The ATP-dependent RNA helicase DbpA, from Pseudomonadota, posed an awkward chemical problem at this site. A glycine-rich helical surface offered few side chains to grip, while lysines, arginines and acidic residues lay around it. An antibody Fv had to fit this surface closely and compensate any polar groups that it shielded from water.

Target sequence: MGSEPEWHTLGSLQSGNEAPLVPPMVTLQILGGRKEKIRPGDVLGALTGEAGFTREQVGKITVTDQSTYVAVARDIAADAVRKLSAGKVKGKVVKVRALRD

Starting design: VH: QVQLVESGGGVVRPGRSLRLSCAASGFTLSKYYMNWVRQAPGKGLEWVAYIRIKGDVKYYRDSVKGRFTISRDDSKNTLYLQMNSLRTEDTAVYYCAREGYSGGSDSSDYFGMNVWGLGTTVTVSS VL: DIVMTQSPLSLSVTPGEPASISCRSSQSLDFAGELYLVDWYLQKPGHSPQLLIYLTSERASGVPDRFSGSGSGTEYTLKISRVEAEDVGVYYCMQWLPKPLTFGQGTKLEIK

The two are predicted to dock like this:
Amino acid sequence: MGSEPEWHTLGSLQSGNEAPLVPPMVTLQILGGRKEKIRPGDVLGALTGEAGFTREQVGKITVTDQSTYVAVARDIAADAVRKLSAGKVKGKVVKVRALRD
Amino acid sequence: QVQLVESGGGVVRPGRSLRLSCAASGFTLSKYYMNWVRQAPGKGLEWVAYIRIKGDVKYYRDSVKGRFTISRDDSKNTLYLQMNSLRTEDTAVYYCAREGYSGGSDSSDYFGMNVWGLGTTVTVSS
Amino acid sequence: DIVMTQSPLSLSVTPGEPASISCRSSQSLDFAGELYLVDWYLQKPGHSPQLLIYLTSERASGVPDRFSGSGSGTEYTLKISRVEAEDVGVYYCMQWLPKPLTFGQGTKLEIK
Repeated sequence: MGSEPEWHTLGSLQSGNEAPLVPPMVTLQILGGRKEKIRPGDVLGALTGEAGFTREQVGKITVTDQSTYVAVARDIAADAVRKLSAGKVKGKVVKVRALRD
Repeated sequence: QVQLVESGGGVVRPGRSLRLSCAASGFTLSKYYMNWVRQAPGKGLEWVAYIRIKGDVKYYRDSVKGRFTISRDDSKNTLYLQMNSLRTEDTAVYYCAREGYSGGSDSSDYFGMNVWGLGTTVTVSS
Repeated sequence: DIVMTQSPLSLSVTPGEPASISCRSSQSLDFAGELYLVDWYLQKPGHSPQLLIYLTSERASGVPDRFSGSGSGTEYTLKISRVEAEDVGVYYCMQWLPKPLTFGQGTKLEIK
């Protein structure tokens, strides 16, 4: 089930299909994780710093040994891949891709 | 030396306006998120406004929305707070505070209000 | 608005003894699953505030290791392992998850 922009919602139905309108998220994979000393704060800072995204556009961040996953709002996903790939995370140039749904 | 110096405070009557300036030296303002934080006499800290590095996103506490405008002029290395329709409740020392380094590489560079100015006093009274 | 409630509001500590200040938020401050968006600031008498701790547990540059922060969810704590005379002042927690950013009401630390 997708979500709608808030301005289209005039009220709520109390059925299970009137969830809060939250933009769909896309998971990005950053090739680098704990082995590169990446922490969740490094990822948030890279996205909200020079890349210029807001905290509200960033969702769950999961750091594994070899990869880091970050959810971003769907409407910024392509831009986020481009800006993270052009910049640095934990002082390093990293490869980034969006994962398919 | 990294420094923030506020100016533009003063004593004014309710309903009047003031413009605060915060001059940065020793660092490039355009790389940092900036805040205004105030402290009424004998009271705690109260966040007022926040502006991102591009100046395209601004946030305000509810009690000042519509009356105060935060802005930055990165070519002059200066942060501003335009305060209109001042009320007695706005009486405080106003600090500017630096947070977030956009050219940084990890969390130690990005977070926390790690440089504060000395403050400028605004008194709003009849 | 998220309310940050500090306790105690004041404490008096013998030099060399530990101190603990707690801060409770009116809602969870979890962000992104593993980040807790809380800072701690110290305002020494007559001075501007200074950053001690960011992201709940990270010491700012130049902050002695006797300061430590912890917490998650709605409960956050600042600890000073051995209080020194220079630690006198008012301590504030601050949340920055949703707008507006909000400070706790402050905890005044004094030396006995």

All structures and outcomes described here came from computational prediction of the binding interface, not from measurement. Residues are numbered sequentially along each chain, and those marked heavy or light belong to the antibody. Each step was built on, and compared with, the best design up to that point, called the working design.

## Step 1: light L55S

Light L55S appeared strongly detrimental to predicted binding. In CDR-L2, light Leu55 had only grazed target Gly41, yet the serine variant could not be placed reliably on the target. So faint a contact did not explain the loss, although leucine may have supported neighbouring loops. Leucine was retained.

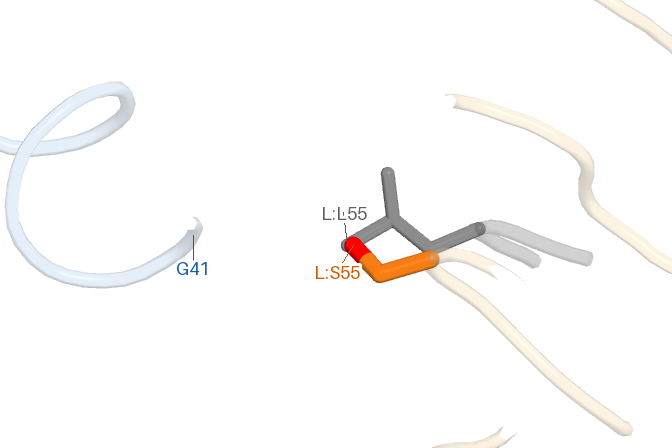
Light L55S beside target Gly41, with the old side chain in gray, the new one in orange and the target in blue. The close-ups each come from a single predicted structure, whose polar contacts are dashed; only those that persist from model to model count as bonds in the text.

## Step 2: light E58D+K99D

For this binder, light E58D+K99D was predicted to help binding. Light Asp58 in CDR-L2 preserved the salt bridge that glutamate had made with target Arg39. In CDR-L3, light Lys99 had merely brushed target Glu56, whereas aspartate formed a salt bridge with target Arg55. This new charge pair was the likelier source of the gain, though neither change was tested alone. Both entered the working design.

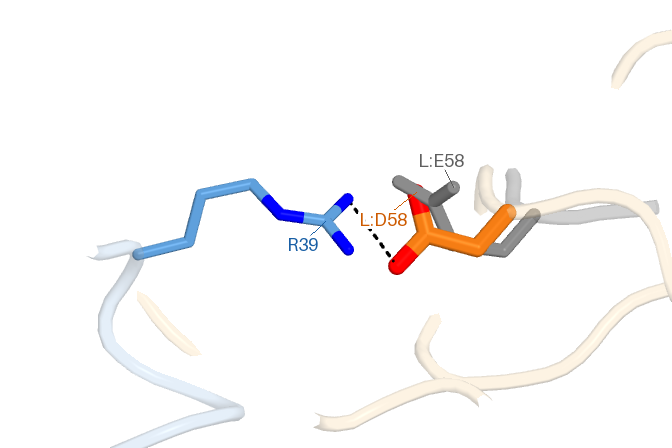
Light E58D beside target Arg39.

## Step 3: heavy Y33L + light L35S+L37N

Heavy Y33L + light L35S+L37N gave a large loss in predicted affinity. Heavy Tyr33 in CDR-H1 had hydrogen-bonded to the backbone of target Thr48, which a leucine side chain cannot do. In CDR-L1, light Leu35 had rested against target Pro40, Gly41 and Leu44, while light Leu37 had skimmed target Arg55. Both became polar, and no dependable complex emerged. The loss could not be apportioned, and all three changes were discarded.

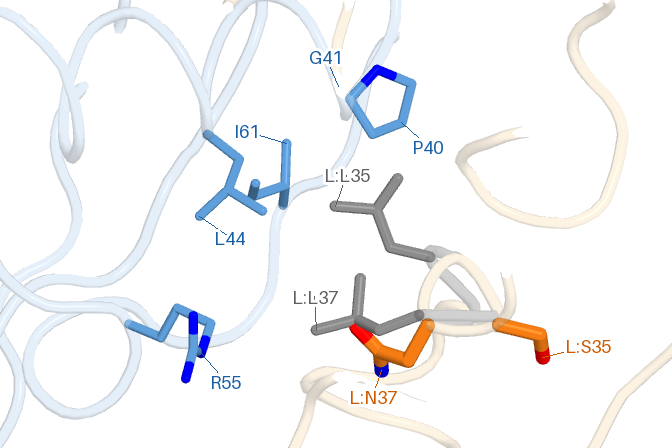
Light L35S+L37N laid onto the earlier pose, with target Pro40, Gly41, Leu44, Arg55 and Ile61.

## Step 4: heavy Y33F+Y50S + light L35N

Heavy Y33F+Y50S + light L35N was expected to make the antibody bind far worse. Phenylalanine lacked the hydroxyl that had linked heavy Tyr33 to target Thr48. Serine had much less reach than heavy Tyr50 in CDR-H2, a hydrogen-bond partner of target Arg55, and light Asn35 put an amide where leucine had made nonpolar contacts. Any of these could have contributed, but the binding geometry was too uncertain to say. The working design stood.

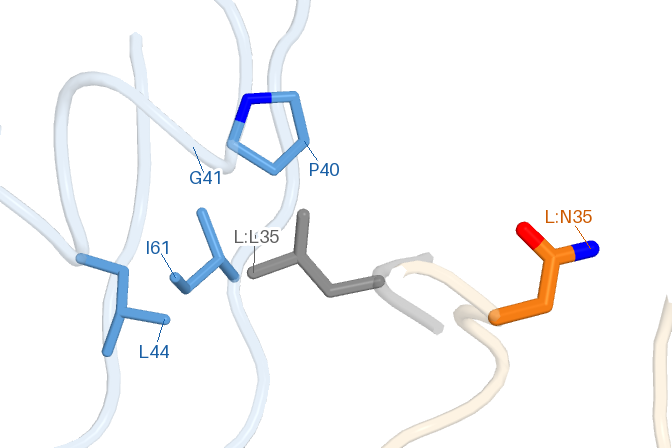
Light L35N laid onto the earlier pose, with target Pro40, Gly41, Leu44 and Ile61.

## Step 5: light L35Q

Light L35Q alone appeared highly detrimental to modelled binding. With glutamine replacing the leucine that had covered target Pro40, Gly41 and Leu44, no convincing bound arrangement was found. That largely nonpolar patch probably offered an amide little in return for its lost water. The same reasoning fitted the serine and asparagine variants, and light Leu35 stayed.

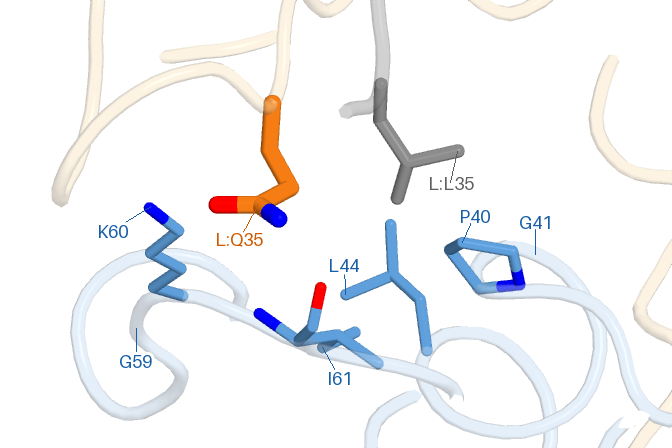
Light L35Q among target residues including Pro40, Gly41 and Leu44.

## Step 6: heavy G103A+F111L

Heavy G103A+F111L was computed to hinder binding severely. Within CDR-H3, heavy Gly103 had only fleeting contact with target Glu50, but heavy Phe111 had lain across target Gly41, Leu44 and Gly45. Glycines leave a helix face open to a flat ring, which branched leucine may cover less well. Alanine could also have restricted the loop, and without a trustworthy complex these explanations remained open. Neither change was kept.

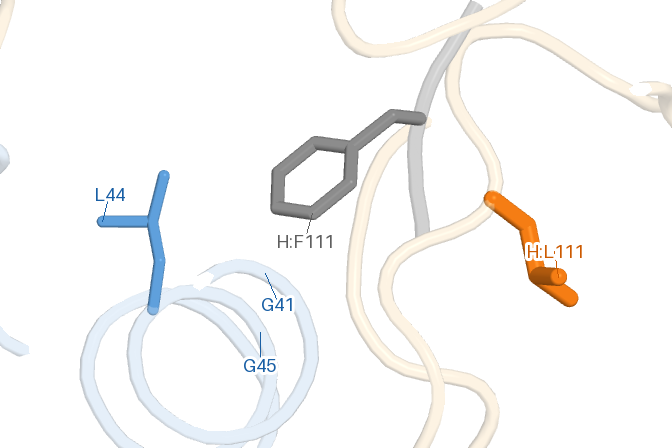
Heavy F111L with target Gly41, Leu44 and Gly45.

## Step 7: heavy Y110H

Heavy Y110H produced a gain in predicted affinity. The CDR-H3 tyrosine had leaned on target Gly45, whereas histidine made no persistent contact, and the antibody shifted on the target. Heavy Tyr101 now covered target Gly45 and Gly49, and heavy Gly103 formed a backbone hydrogen bond with the backbone of target Lys90. In exchange, heavy Ser102 lost its packing against target Glu50, and heavy Ser105 its backbone bonds to target Lys90 and Gly91.

The benefit therefore seemed indirect, perhaps arising from the way the loop settled. Histidine joined the working design.

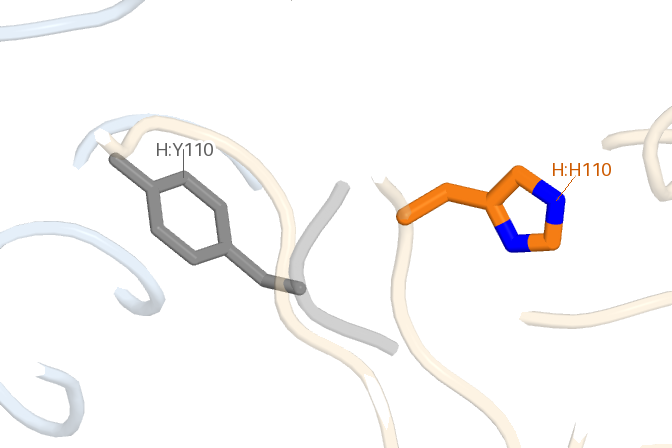
Heavy Y110H, with the old binder laid onto the new pose and no target residue near enough to draw.

## Step 8: heavy G103N + light A32F

Heavy G103N + light A32F made the antibody bind much worse in the prediction. Heavy Asn103 kept the backbone bond to target Lys90 and added one to target Gly91, which heavy Gly104 lost. Light Ala32 in CDR-L1 had fitted against target Lys60 and Ile61, pairing backbones with the latter. Phenylalanine lay against target Gly59 and Lys60 without that bond, and light Phe31 lost its packing with target Arg55. The bulky ring plausibly held the loop off the target strand, though its effect was not isolated. The pair was dropped.

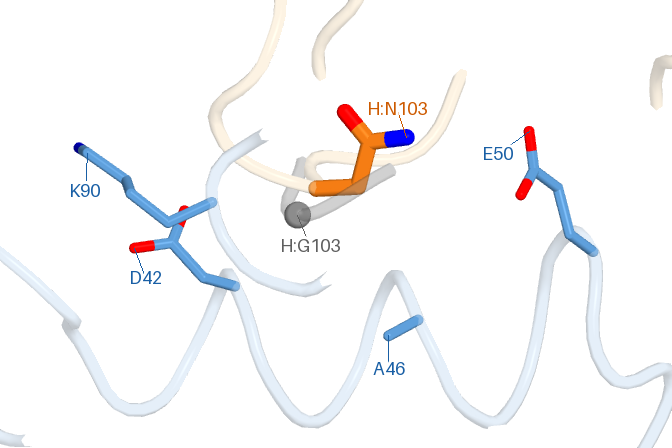
Heavy G103N with target Asp42, Ala46, Glu50 and Lys90.

## Step 9: heavy S102N+G103D + light D99Y

Heavy S102N+G103D + light D99Y appeared detrimental to computed binding. Heavy Ser102 had only skirted the target helix, while asparagine settled against target Gly45 and paired backbones with target Glu50. Heavy Asp106 also gained a salt bridge to target Lys90. However, heavy Asp103 lacked glycine's backbone bond to that lysine, light Tyr99 gave up the salt bridge to target Arg55, and heavy Ile53, Tyr101 and Phe111 each lost a packing contact. The losses apparently outweighed the gains, and the working design was unchanged.

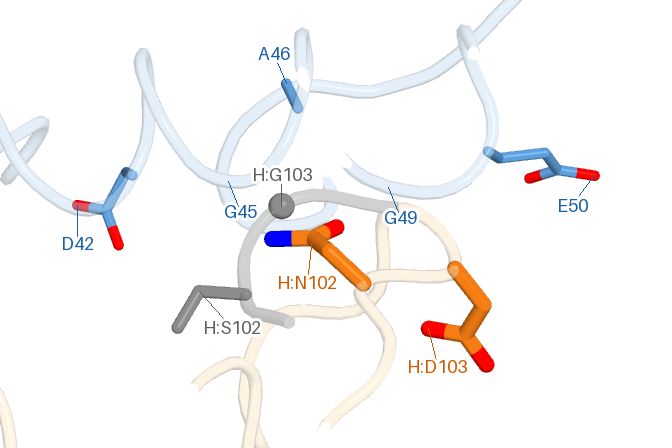
Heavy S102N+G103D with target Asp42, Gly45, Ala46, Gly49 and Glu50, the old binder laid onto the new pose.

## Step 10: heavy Y33R + light A32V+E34L

For this binder, heavy Y33R + light A32V+E34L was predicted to hinder binding greatly. A long, charged arginine replaced the ring that had bonded to target Thr48. Light Val32 added branching where alanine had closely approached target Ile61, and leucine replaced light Glu34, which had rested on target Pro40. Crowding was possible, but the variant's position was too doubtful to confirm it. None was carried forward.

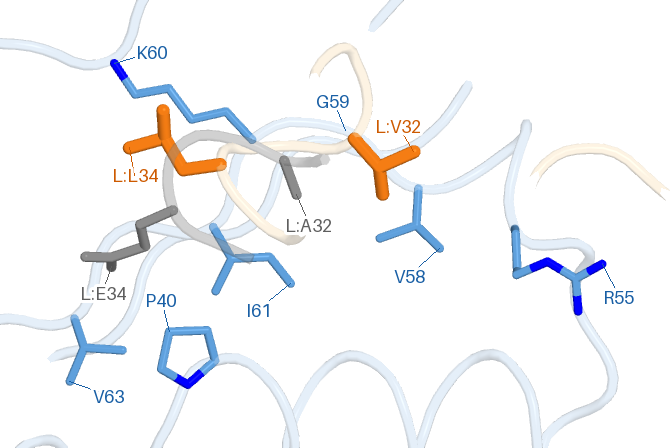
Light A32V+E34L among target residues including Pro40, Lys60 and Ile61.

## Step 11: heavy G104Y + light Y54E

Heavy G104Y + light Y54E led to a steep fall in predicted affinity. Heavy Gly104 had paired backbones with target Gly91, possibly in a conformation unsuited to tyrosine. Light Tyr54, a framework residue, had no lasting target contact, so glutamate there might have acted through its charge or through loop support. No reliable complex was obtained, and both changes were set aside.

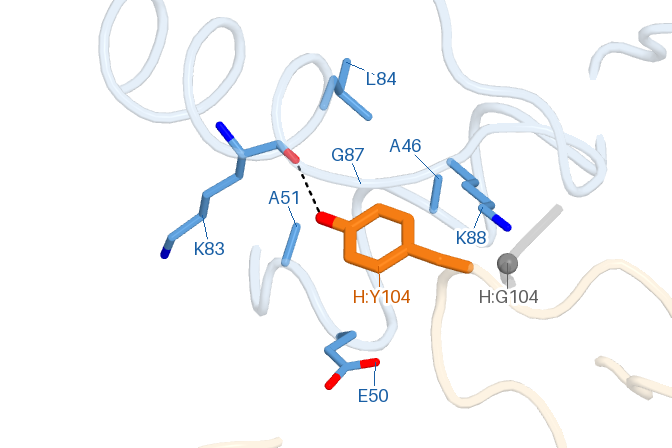
Heavy G104Y among target residues including Glu50, Lys83 and Lys88.

## Step 12: heavy Y33H+R52N+H110Y

Heavy Y33H+R52N+H110Y was expected to make the antibody bind better. Heavy His33, another ring able to donate a hydrogen bond, maintained the link to the backbone of target Thr48. Heavy Arg52 in CDR-H2 had bonded to the backbone of target Gly52 and Phe53 and lain against target Thr54, but asparagine made no consistent contact.

Like the histidine it replaced, the restored heavy Tyr110 had no stable target contact, so the contacts gained in step 7 did not require histidine in this setting. Heavy Gly104 added a backbone bond to target Lys90. These contacts only partly explained the gain, and all three changes entered the working design together.

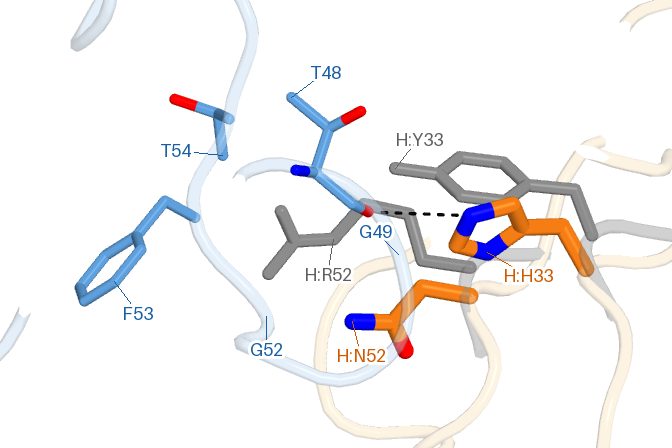
Heavy Y33H+R52N with target Thr48, Gly49, Gly52, Phe53 and Thr54.

## Step 13: heavy G103I

Heavy G103I appeared detrimental to predicted binding. Isoleucine made no regular contact with the target, and both heavy positions 103 and 104 lost their backbone bonds to target Lys90. Farther away, light Leu97 lost a hydrogen bond to target Arg55, although light Glu34 gained packing against target Pro40. Glycine's small size and flexibility probably suited this turn, even though asparagine had preserved the local bond in step 8. Glycine was retained.

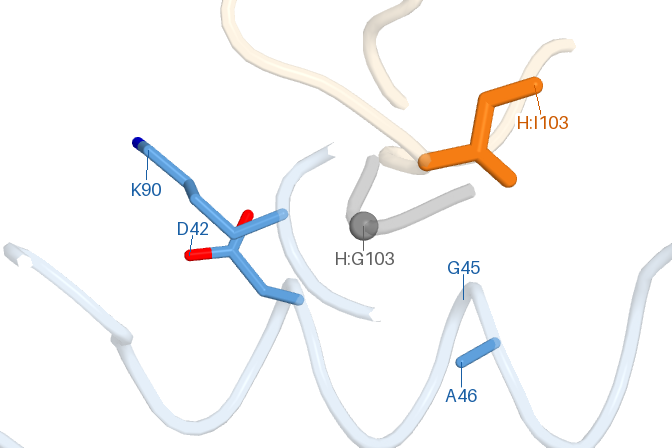
Heavy G103I with target Asp42, Gly45, Ala46 and Lys90.

## Step 14: light F31L+L97F

Light F31L+L97F hindered modelled binding severely. Light Phe31 in CDR-L1 had spanned target Leu44, Arg55 and Val58, while the backbone of light Leu97 in CDR-L3 had bonded to the same arginine. Both replacements were hydrophobic, yet no credible placement resulted, suggesting that shape mattered at one or both positions. The working design was left as it was.

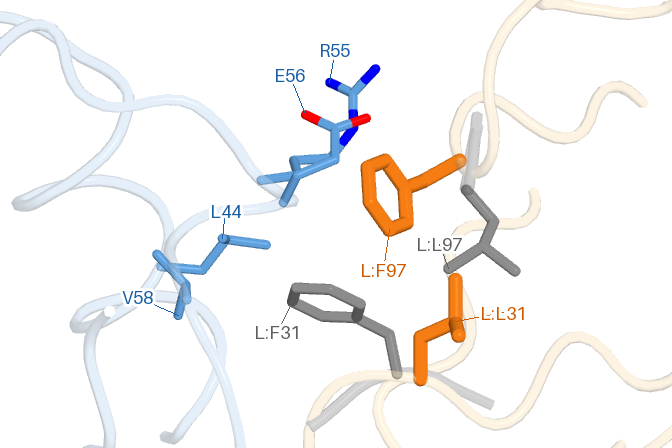
Light F31L+L97F laid onto the earlier pose, with target Leu44, Arg55, Glu56 and Val58.

## Step 15: heavy I53N + light F31R

Heavy I53N + light F31R brought a large loss in predicted affinity. Heavy Ile53 in CDR-H2 had pressed against target Gly49, which asparagine scarcely reached. Light Arg31 gave up phenylalanine's packing and only brushed target Arg55 and Glu56. The backbone bonds from light Ala32 to target Ile61 and from heavy Gly104 to target Lys90 disappeared, as did the contact of light Trp96 with target Leu44.

A new salt bridge between heavy Glu99 and target Arg55, and packing of light Leu37 against target Leu44, evidently did not compensate. Lost nonpolar coverage was a likely cause, and neither change was adopted.

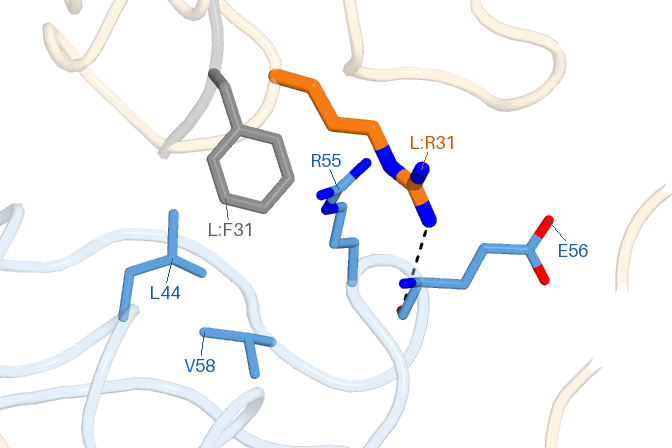
Light F31R with target Leu44, Arg55, Glu56 and Val58.

## The resulting design

The best design was that of step 12, with far better predicted binding than the start. It carried heavy Y33H+R52N + light E58D+K99D, heavy position 110 having returned to tyrosine. Its interface was modelled with confidence, although like charges remained close between heavy Lys54 and target Lys83, and between light Asp99 and target Glu56.

Final design: VH: QVQLVESGGGVVRPGRSLRLSCAASGFTLSKYHMNWVRQAPGKGLEWVAYINIKGDVKYYRDSVKGRFTISRDDSKNTLYLQMNSLRTEDTAVYYCAREGYSGGSDSSDYFGMNVWGLGTTVTVSS VL: DIVMTQSPLSLSVTPGEPASISCRSSQSLDFAGELYLVDWYLQKPGHSPQLLIYLTSDRASGVPDRFSGSGSGTEYTLKISRVEAEDVGVYYCMQWLPDPLTFGQGTKLEIK

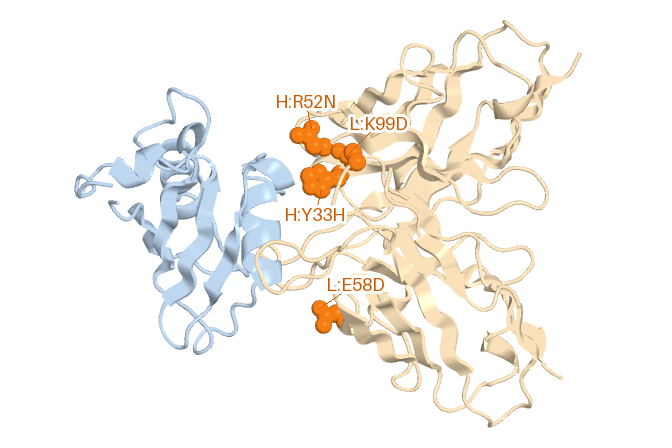
The whole final complex, with the target in pale blue, the binder in pale orange and side chains that differ from the start as orange spheres.

## What the target asked of a binder

The predictions favored a nonpolar core around target Leu44 and the nearby glycines, supplied by light Phe31, Leu35 and Trp96 and heavy Ile53, Tyr101 and Phe111. Of these, only light Leu35 was tested alone. Beside the core they favored small residues that let backbones meet: light Ala32 at target Ile61, and heavy Gly103 and Gly104 at target Lys90 and Gly91. The better designs also had a hydrogen-bonding ring, tyrosine or histidine, at heavy position 33 for target Thr48, and aspartate at light position 99 for target Arg55.

The predictions disfavored variants that put polar side chains into the core, exchanged its phenylalanines for leucine, or added bulk where backbones paired, although much of this evidence came from combined changes. They also favored keeping light Leu55, whose replacement by serine was costly even though it had hardly met the target.